# Shaping a minibinder against a WbqC family protein

The starting design was an 87-residue minibinder modelled against a WbqC family protein from *Aliarcobacter butzleri*.

Target: MIVSIHQPNYIPWLGYFYKIAVSDIFVFLDNVQFTKGDFINRVKIYSPQKEYQWLTIPVNVSNETIINTIEINHNWQQKHLKTIVQIYSKAKYFNDIFKDIEKIYLSEYKFLSELNMALSKYIISKFHLNTKIFKSSDLDIEKKLSSDSRLIEIVKRLNGMKYLSGSGGFNYQSVQKFNNLNIDVLSYSINKKFTYETKYKDKIGLSILDFIFNEGFNRELLLNFGEIVK

Starting binder: EEEYYYDYDDDEEADRELREAMFDRFESDLKSGSSSIADKLSAIAGKDFDVKNIKTFEEFEAFFRALAAKGKRDEAYQVFFDKDEFQ

Predicted structure:
Amino acid sequence: MIVSIHQPNYIPWLGYFYKIAVSDIFVFLDNVQFTKGDFINRVKIYSPQKEYQWLTIPVNVSNETIINTIEINHNWQQKHLKTIVQIYSKAKYFNDIFKDIEKIYLSEYKFLSELNMALSKYIISKFHLNTKIFKSSDLDIEKKLSSDSRLIEIVKRLNGMKYLSGSGGFNYQSVQKFNNLNIDVLSYSINKKFTYETKYKDKIGLSILDFIFNEGFNRELLLNFGEIVK
Amino acid sequence: EEEYYYDYDDDEEADRELREAMFDRFESDLKSGSSSIADKLSAIAGKDFDVKNIKTFEEFEAFFRALAAKGKRDEAYQVFFDKDEFQ
Repeated sequence: MIVSIHQPNYIPWLGYFYKIAVSDIFVFLDNVQFTKGDFINRVKIYSPQKEYQWLTIPVNVSNETIINTIEINHNWQQKHLKTIVQIYSKAKYFNDIFKDIEKIYLSEYKFLSELNMALSKYIISKFHLNTKIFKSSDLDIEKKLSSDSRLIEIVKRLNGMKYLSGSGGFNYQSVQKFNNLNIDVLSYSINKKFTYETKYKDKIGLSILDFIFNEGFNRELLLNFGEIVK
Repeated sequence: EEEYYYDYDDDEEADRELREAMFDRFESDLKSGSSSIADKLSAIAGKDFDVKNIKTFEEFEAFFRALAAKGKRDEAYQVFFDKDEFQ
């Protein structure tokens, strides 16, 4: 039983969904602090002029703001949708997918994390991933736990025996802490030959939208993104 | 309190803010006695870069410009953003 955990990011890059796809359980870490530089309210999409551009949801946050308390207004959705149309309207699968995305964007979510999870859950469902989805705020985890202790408590609550860390990985001390509690730590590496139909020079790192508009919900190709390593 | 706003100048500020956050995490990792971030960046960049001797934000920016030229910039971003450190 492999468990992976990550904050509820805004239409994140395909490595986020690869990690979900290779896990038995995925947990949205929605009750932790927002950190400056996070991909919670912004993401990169293609730009023909500048290689990439940002889509940024306006929010009011501070260093102590908990992610699931971040409120959004509804004055940004049309701007983002217009930009998405401008960039991706000629992509092979755009017409098959865009109306579903638009419907979610135009729904009235009070909280940023709700919007982000709705978008991600739509994508997970369309890829037909069998991963069970939870959010950490539903698991009754002690609010003052941080870092490794919080992750371990989540894995234990869900009867997980293996934790899949991101490609950024864990330090040695963290791995030992998990191992001492009988939780195996896995990571993944990106397939260095991975590519998909995209105009983006770096081939990876843009929003999942770049992938799905150009390749559809191609699960086989998504799974070729990386490899689990010990 | 800040409200984020999308335009051309916002993209440059977003990029700078992202790189500043990454540099802060890089420095914090080294200060704690860890070389985990530096080792992973070195594996991506190859032997042409002395990642552990990056001391300033300007040097860090130059390093990422060099990675971008090799098509490795966004792979390197994983080291900072596809990770398991939370508060």

The binder's first helix lay against target Tyr52, Trp54 and Arg42. Its fourth helix reached target Trp13 and Phe39, and its tail ran past the glycine-rich target loop around Ser167. All structures and outcomes here were computed predictions, not laboratory measurements.

## The first strand and flanking helices

The first mutant placed valine at Glu3, tyrosine at Asp11 and histidine at Gln78. It was predicted to bind much more weakly. Asp11 had formed a salt bridge with target Lys50, which tyrosine cannot do, but without a reliable pose no single substitution could be blamed.

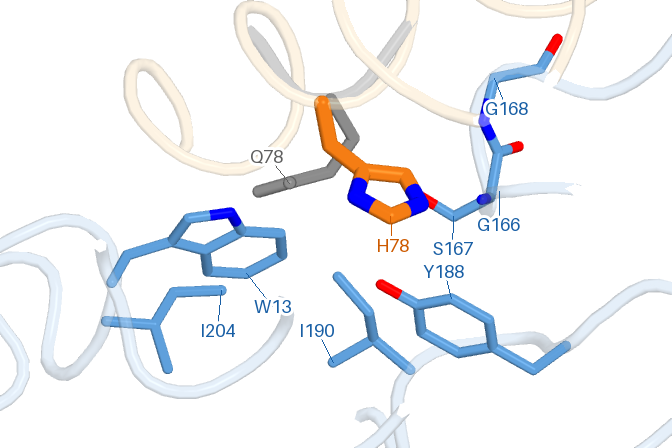
Histidine in place of Gln78, overlaid on the earlier pose near target Trp13 and Ile204 (old side chain gray, new orange, target blue). The close-ups each come from a single predicted structure, whose polar contacts are dashed; only those that persist from model to model count as bonds in the text.

Valine in place of Tyr4, asparagine in place of Arg73 and threonine in place of Lys83 left predicted binding about the same. Val4 made a backbone hydrogen bond with target Val61, while Asn73 gave up arginine's salt bridges to target Glu51 and Asp202. Those bridges appeared dispensable, or were offset elsewhere.

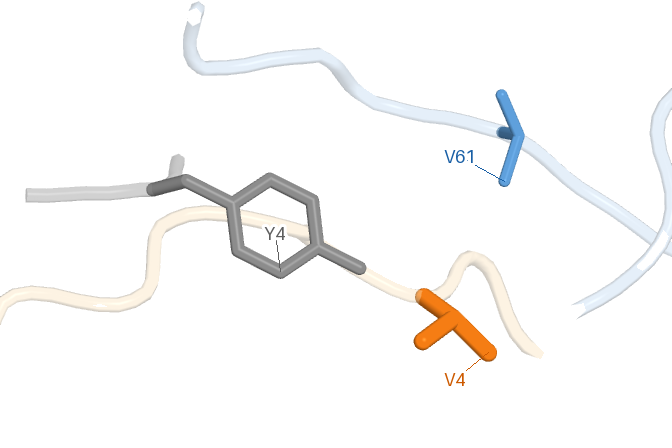
Valine in place of Tyr4 beside target Val61, with the old binder overlaid on the new pose.

Leucine in place of Glu3, glutamine in place of Tyr8 and leucine in place of Asp15 brought a large predicted loss. No dependable pose emerged. Of the three original residues, only Asp15 had been firmly engaged, hydrogen-bonding to target Tyr52 and Trp54 as a leucine side chain cannot.

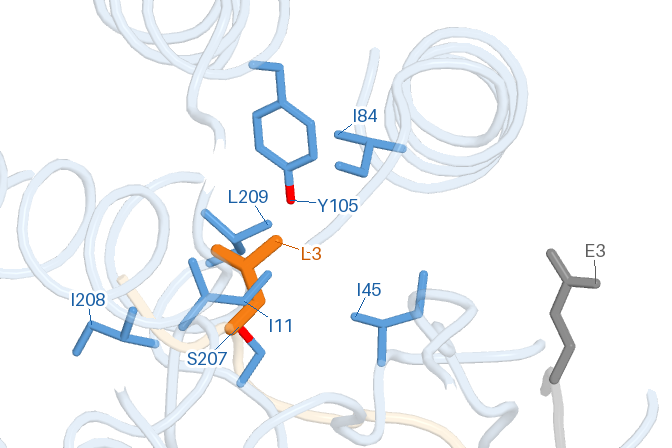
Leucine in place of Glu3, overlaid on the earlier pose, with target Ile11, Ile45 and Ile208 among the residues drawn.

With phenylalanine in place of Ala14 and methionine in place of Asp15, predicted binding was far weaker. The pose was again uncertain. Both original residues had rested on target Trp54, so crowding by phenylalanine or loss of aspartate's hydrogen bonds could have been responsible.

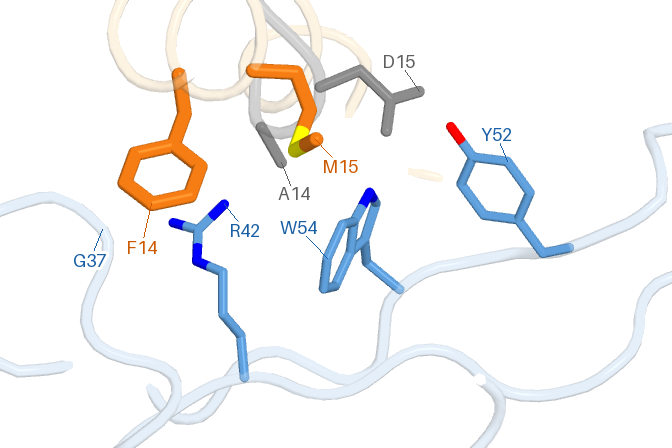
Phenylalanine at 14 and methionine at 15, near target Arg42, Tyr52 and Trp54.

## The fourth helix and tail

A mutant with aspartate in place of Tyr8, methionine in place of Glu75 and threonine in place of Phe86 showed little predicted change. Asp8 reached target Thr56 and Lys79, and Met75 met target Ile204. The smaller Thr86 kept target Leu29 and Val32, trading contact with Leu151 for a backbone bond to Ser147.

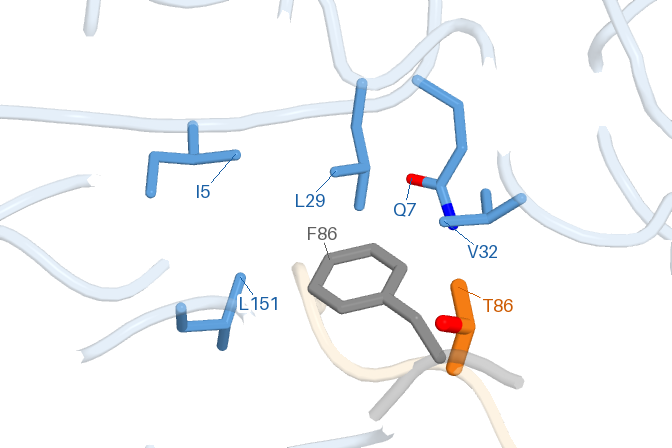
Threonine in place of Phe86, near target Leu29, Val32 and Leu151.

Glutamate in place of Gln78, tyrosine in place of Val79 and glutamine in place of Lys83 gave a predicted loss. Glu78 added a hydrogen bond to target Trp13, and Tyr79 leaned on target Gly168. However, binder Asp82 and Asp84 lost bonds to the backbone of the glycine-rich loop, which may have outweighed these additions.

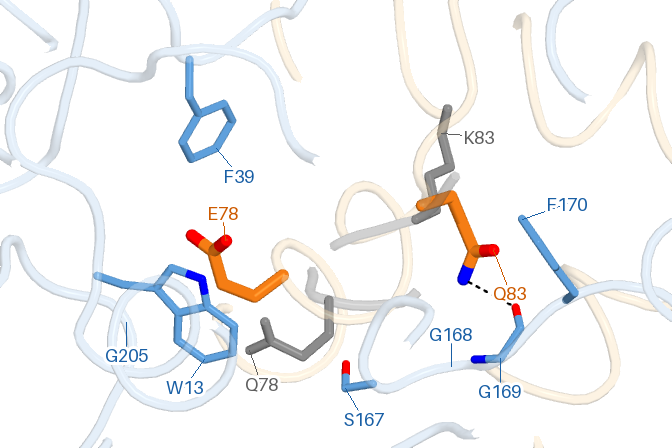
Glutamate at 78 and glutamine at 83, near target Trp13 and Ser167 to Phe170.

The mutant carrying glutamate in place of Arg25, phenylalanine in place of Asp82 and aspartate in place of Lys83 was predicted to bind more weakly. Arg25's salt bridge with target Asp38 vanished. Phe82 still touched the glycine-rich loop, but its ring could not replace aspartate's bonds to target Lys19, Ser167 and Tyr188.

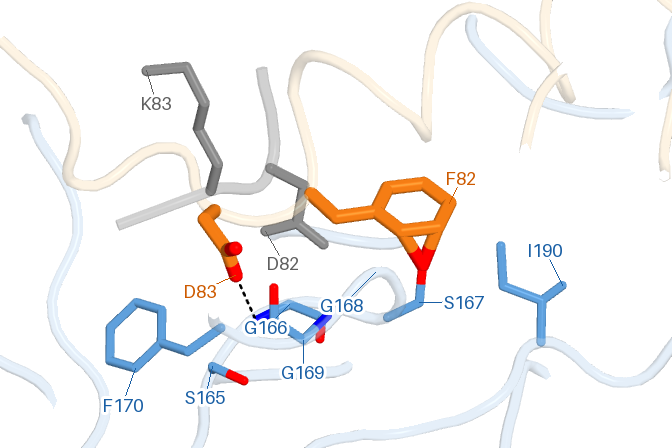
Phenylalanine at 82 and aspartate at 83, beside target Ser165 to Phe170.

Tryptophan in place of Ala68 and leucine in place of Gln87 made no appreciable predicted difference. Trp68, in the third helix, hydrogen-bonded to target Glu51, while Leu87 stayed against target Gln33 without the earlier backbone bond.

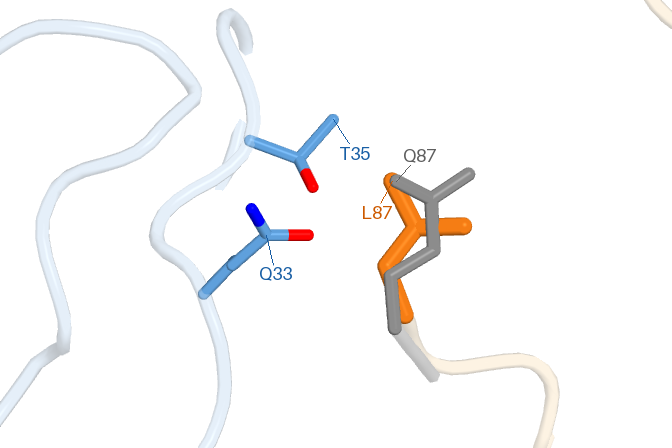
Leucine in place of Gln87, near target Gln33 and Thr35.

Alanine in place of Ser32, tyrosine in place of Phe81 and methionine in place of Asp84 produced a predicted gain, and this mutant became the best design so far. Tyr81 kept its ring on target Phe39, added Trp13 and Gly205, and hydrogen-bonded to Lys44, plausibly through its new hydroxyl. Met84 left target Tyr163 for Phe39, whereas Ala32 hardly met the target. The two larger residues were the likelier contributors.

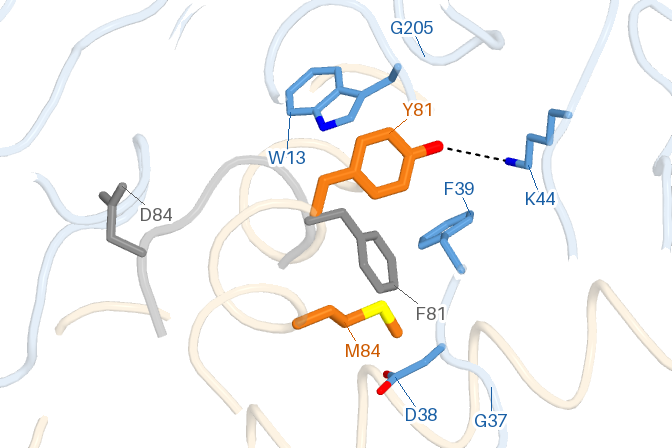
Tyrosine at 81 and methionine at 84 near target Trp13, Phe39 and Lys44, with the old binder overlaid on the new pose.

Next came valine in place of Ser36 and isoleucine in place of Gln78. The mutant was predicted to bind more tightly, and both substitutions were kept. Val36, in the second helix, gained contact with target Asn171. Gln78 had by then lain against target Ile190 and Ile204; isoleucine fitted between Trp13 and Ile204, nonpolar surroundings that probably suited it better.

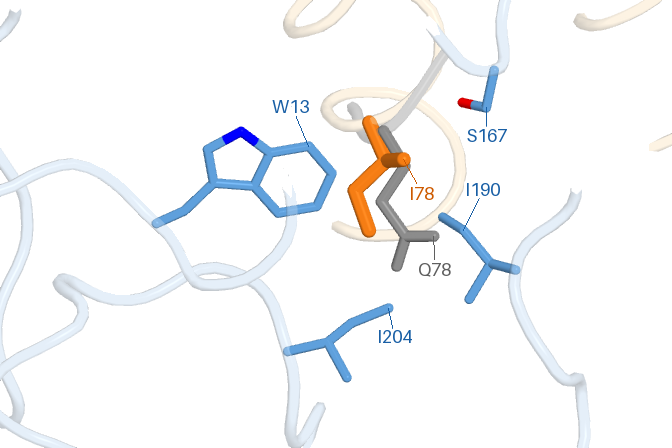
Isoleucine in place of Gln78, among target Trp13, Ile190 and Ile204.

## The first helix, tail and adjoining loops

Glutamate in place of Asp15, with glycine in place of Glu85, yielded a predicted gain and was carried forward. Unlike leucine or methionine, Glu15 retained a carboxylate, and its hydrogen bonds to target Tyr52 and Trp54 persisted. Glycine's flexibility may have helped the tail settle, as the backbone bond at 85 moved from target Gln7 to Asp38.

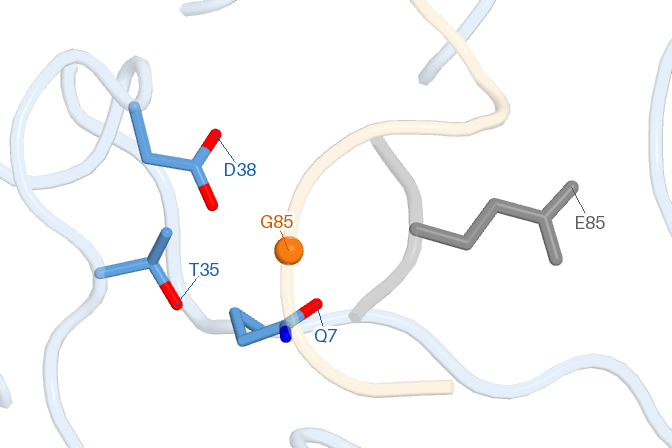
Glycine in place of Glu85 near target Gln7 and Asp38, with the old binder overlaid on the new pose.

A large predicted loss followed from tyrosine in place of Arg19 and leucine in place of Phe26. Neither position held a lasting target contact before or after, so direct contacts did not explain it. The binder's own packing may have suffered.

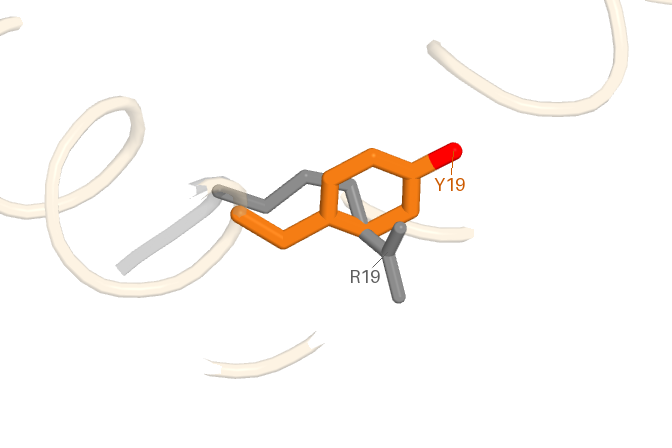
Tyrosine in place of Arg19, with no target residue close enough to draw.

Methionine in place of Leu18 and isoleucine in place of Phe86 left predicted affinity essentially unchanged. Met18 preserved contact with target Phe39 and Trp54 and added Lys44. Ile86 shifted from target Leu29 and Val32 toward His6 and Leu151, again suggesting latitude at this position.

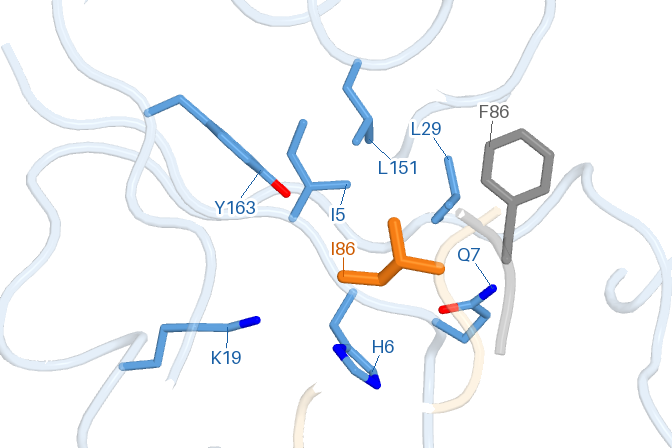
Isoleucine in place of Phe86, near target His6, Gln7 and Leu151.

With lysine in place of Glu3 and asparagine in place of Asp29, the binder was predicted to bind far more weakly. Both positions had only grazed the target. Binder Lys40 and Lys83 lost contacts with the glycine-rich loop, but the cause remained unclear. Every mutant replacing Glu3 had fared poorly, though always with other substitutions present.

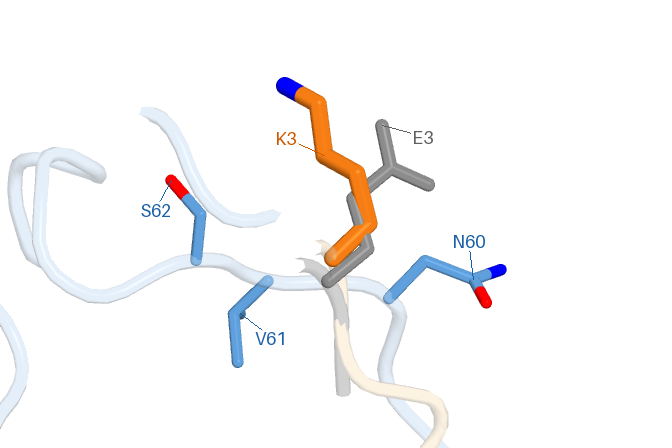
Lysine in place of Glu3, near target Asn60, Val61 and Ser62.

Serine in place of Tyr6, glutamine in place of Lys40 and leucine in place of Met84 gave a predicted gain, making a new best design so far. Tyr6 had spread across target Phe34, Arg42 and their neighbours. Serine exchanged that packing for hydrogen bonds to target Asn41 and the backbone of Ile57 and Val59, suggesting that a small polar group fitted well. Gln40 stayed on target Gly168, and Leu84 moved from target Phe39 to Asp38. Their separate effects were unresolved.

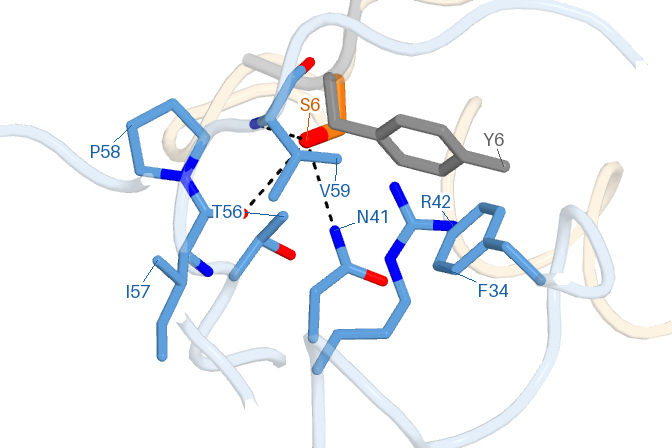
Serine in place of Tyr6, near target Asn41, Ile57 and Val59.

Valine in place of Asp9, glutamate in place of Asp82 and asparagine in place of Lys83 resulted in a predicted loss. Val9 forfeited a salt bridge with target Lys79. Glu82 still bonded to target Tyr188, but neither it nor Asn83 kept the hydrogen bonds to target Ser167. The longer carboxylate may have fitted that loop less well.

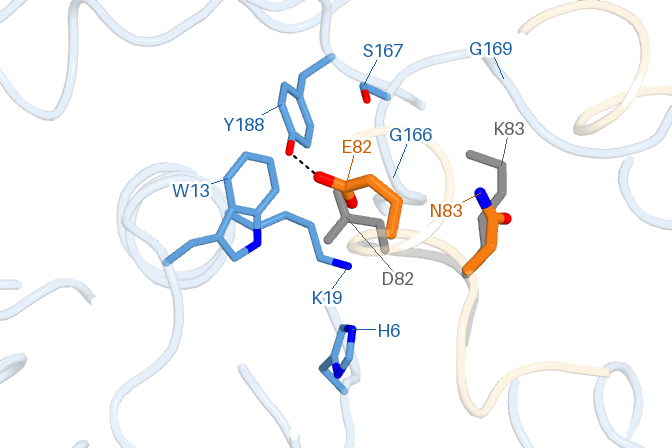
Glutamate at 82 and asparagine at 83, near target Ser167 and Tyr188.

## What the target favors

The best design overall carried Ser6, Glu15, Ala32, Val36, Gln40, Ile78, Tyr81, Leu84 and Gly85. It had a confidently modelled interface and was predicted to bind much more tightly than the start.

Final binder: EEEYYSDYDDDEEAERELREAMFDRFESDLKAGSSVIADQLSAIAGKDFDVKNIKTFEEFEAFFRALAAKGKRDEAYIVFYDKLGFQ

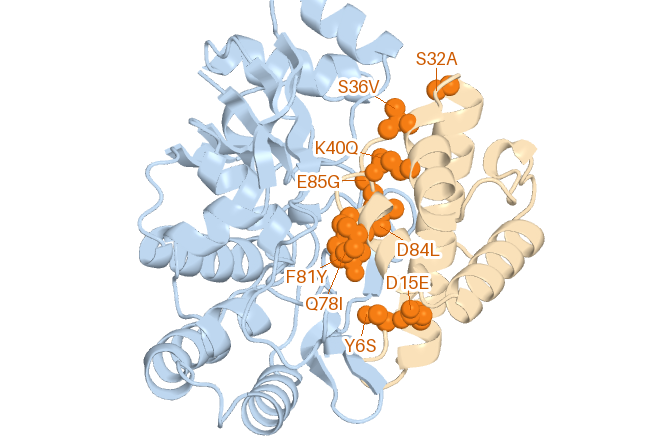
The final complex, with the target pale blue, the binder pale orange and the side chains that differ from the start as orange spheres.

Because substitutions came in groups, preferences at single positions remained inferences. In the first helix, the predictions favored a carboxylate at 15 for target Tyr52 and Trp54, with Asp11, small Ala14 and nonpolar residue 18 around Trp54, and Glu17 facing target Lys36 and Arg42. Nearby, they favored serine at 6 for target Asn41 and aspartate at 9 for target Lys79.

On the other side, they favored isoleucine at 78 and tyrosine at 81 against target Trp13, a short carboxylate at 82 for target Ser167 and Tyr188, and a nonpolar residue at 84 followed by glycine. Position 86 was tolerant.

The predictions argued against nonpolar residues at 15, replacing Asp82, and assuming that Glu3, Arg19, Phe26 or Asp29 could be changed freely because they made little contact with the target.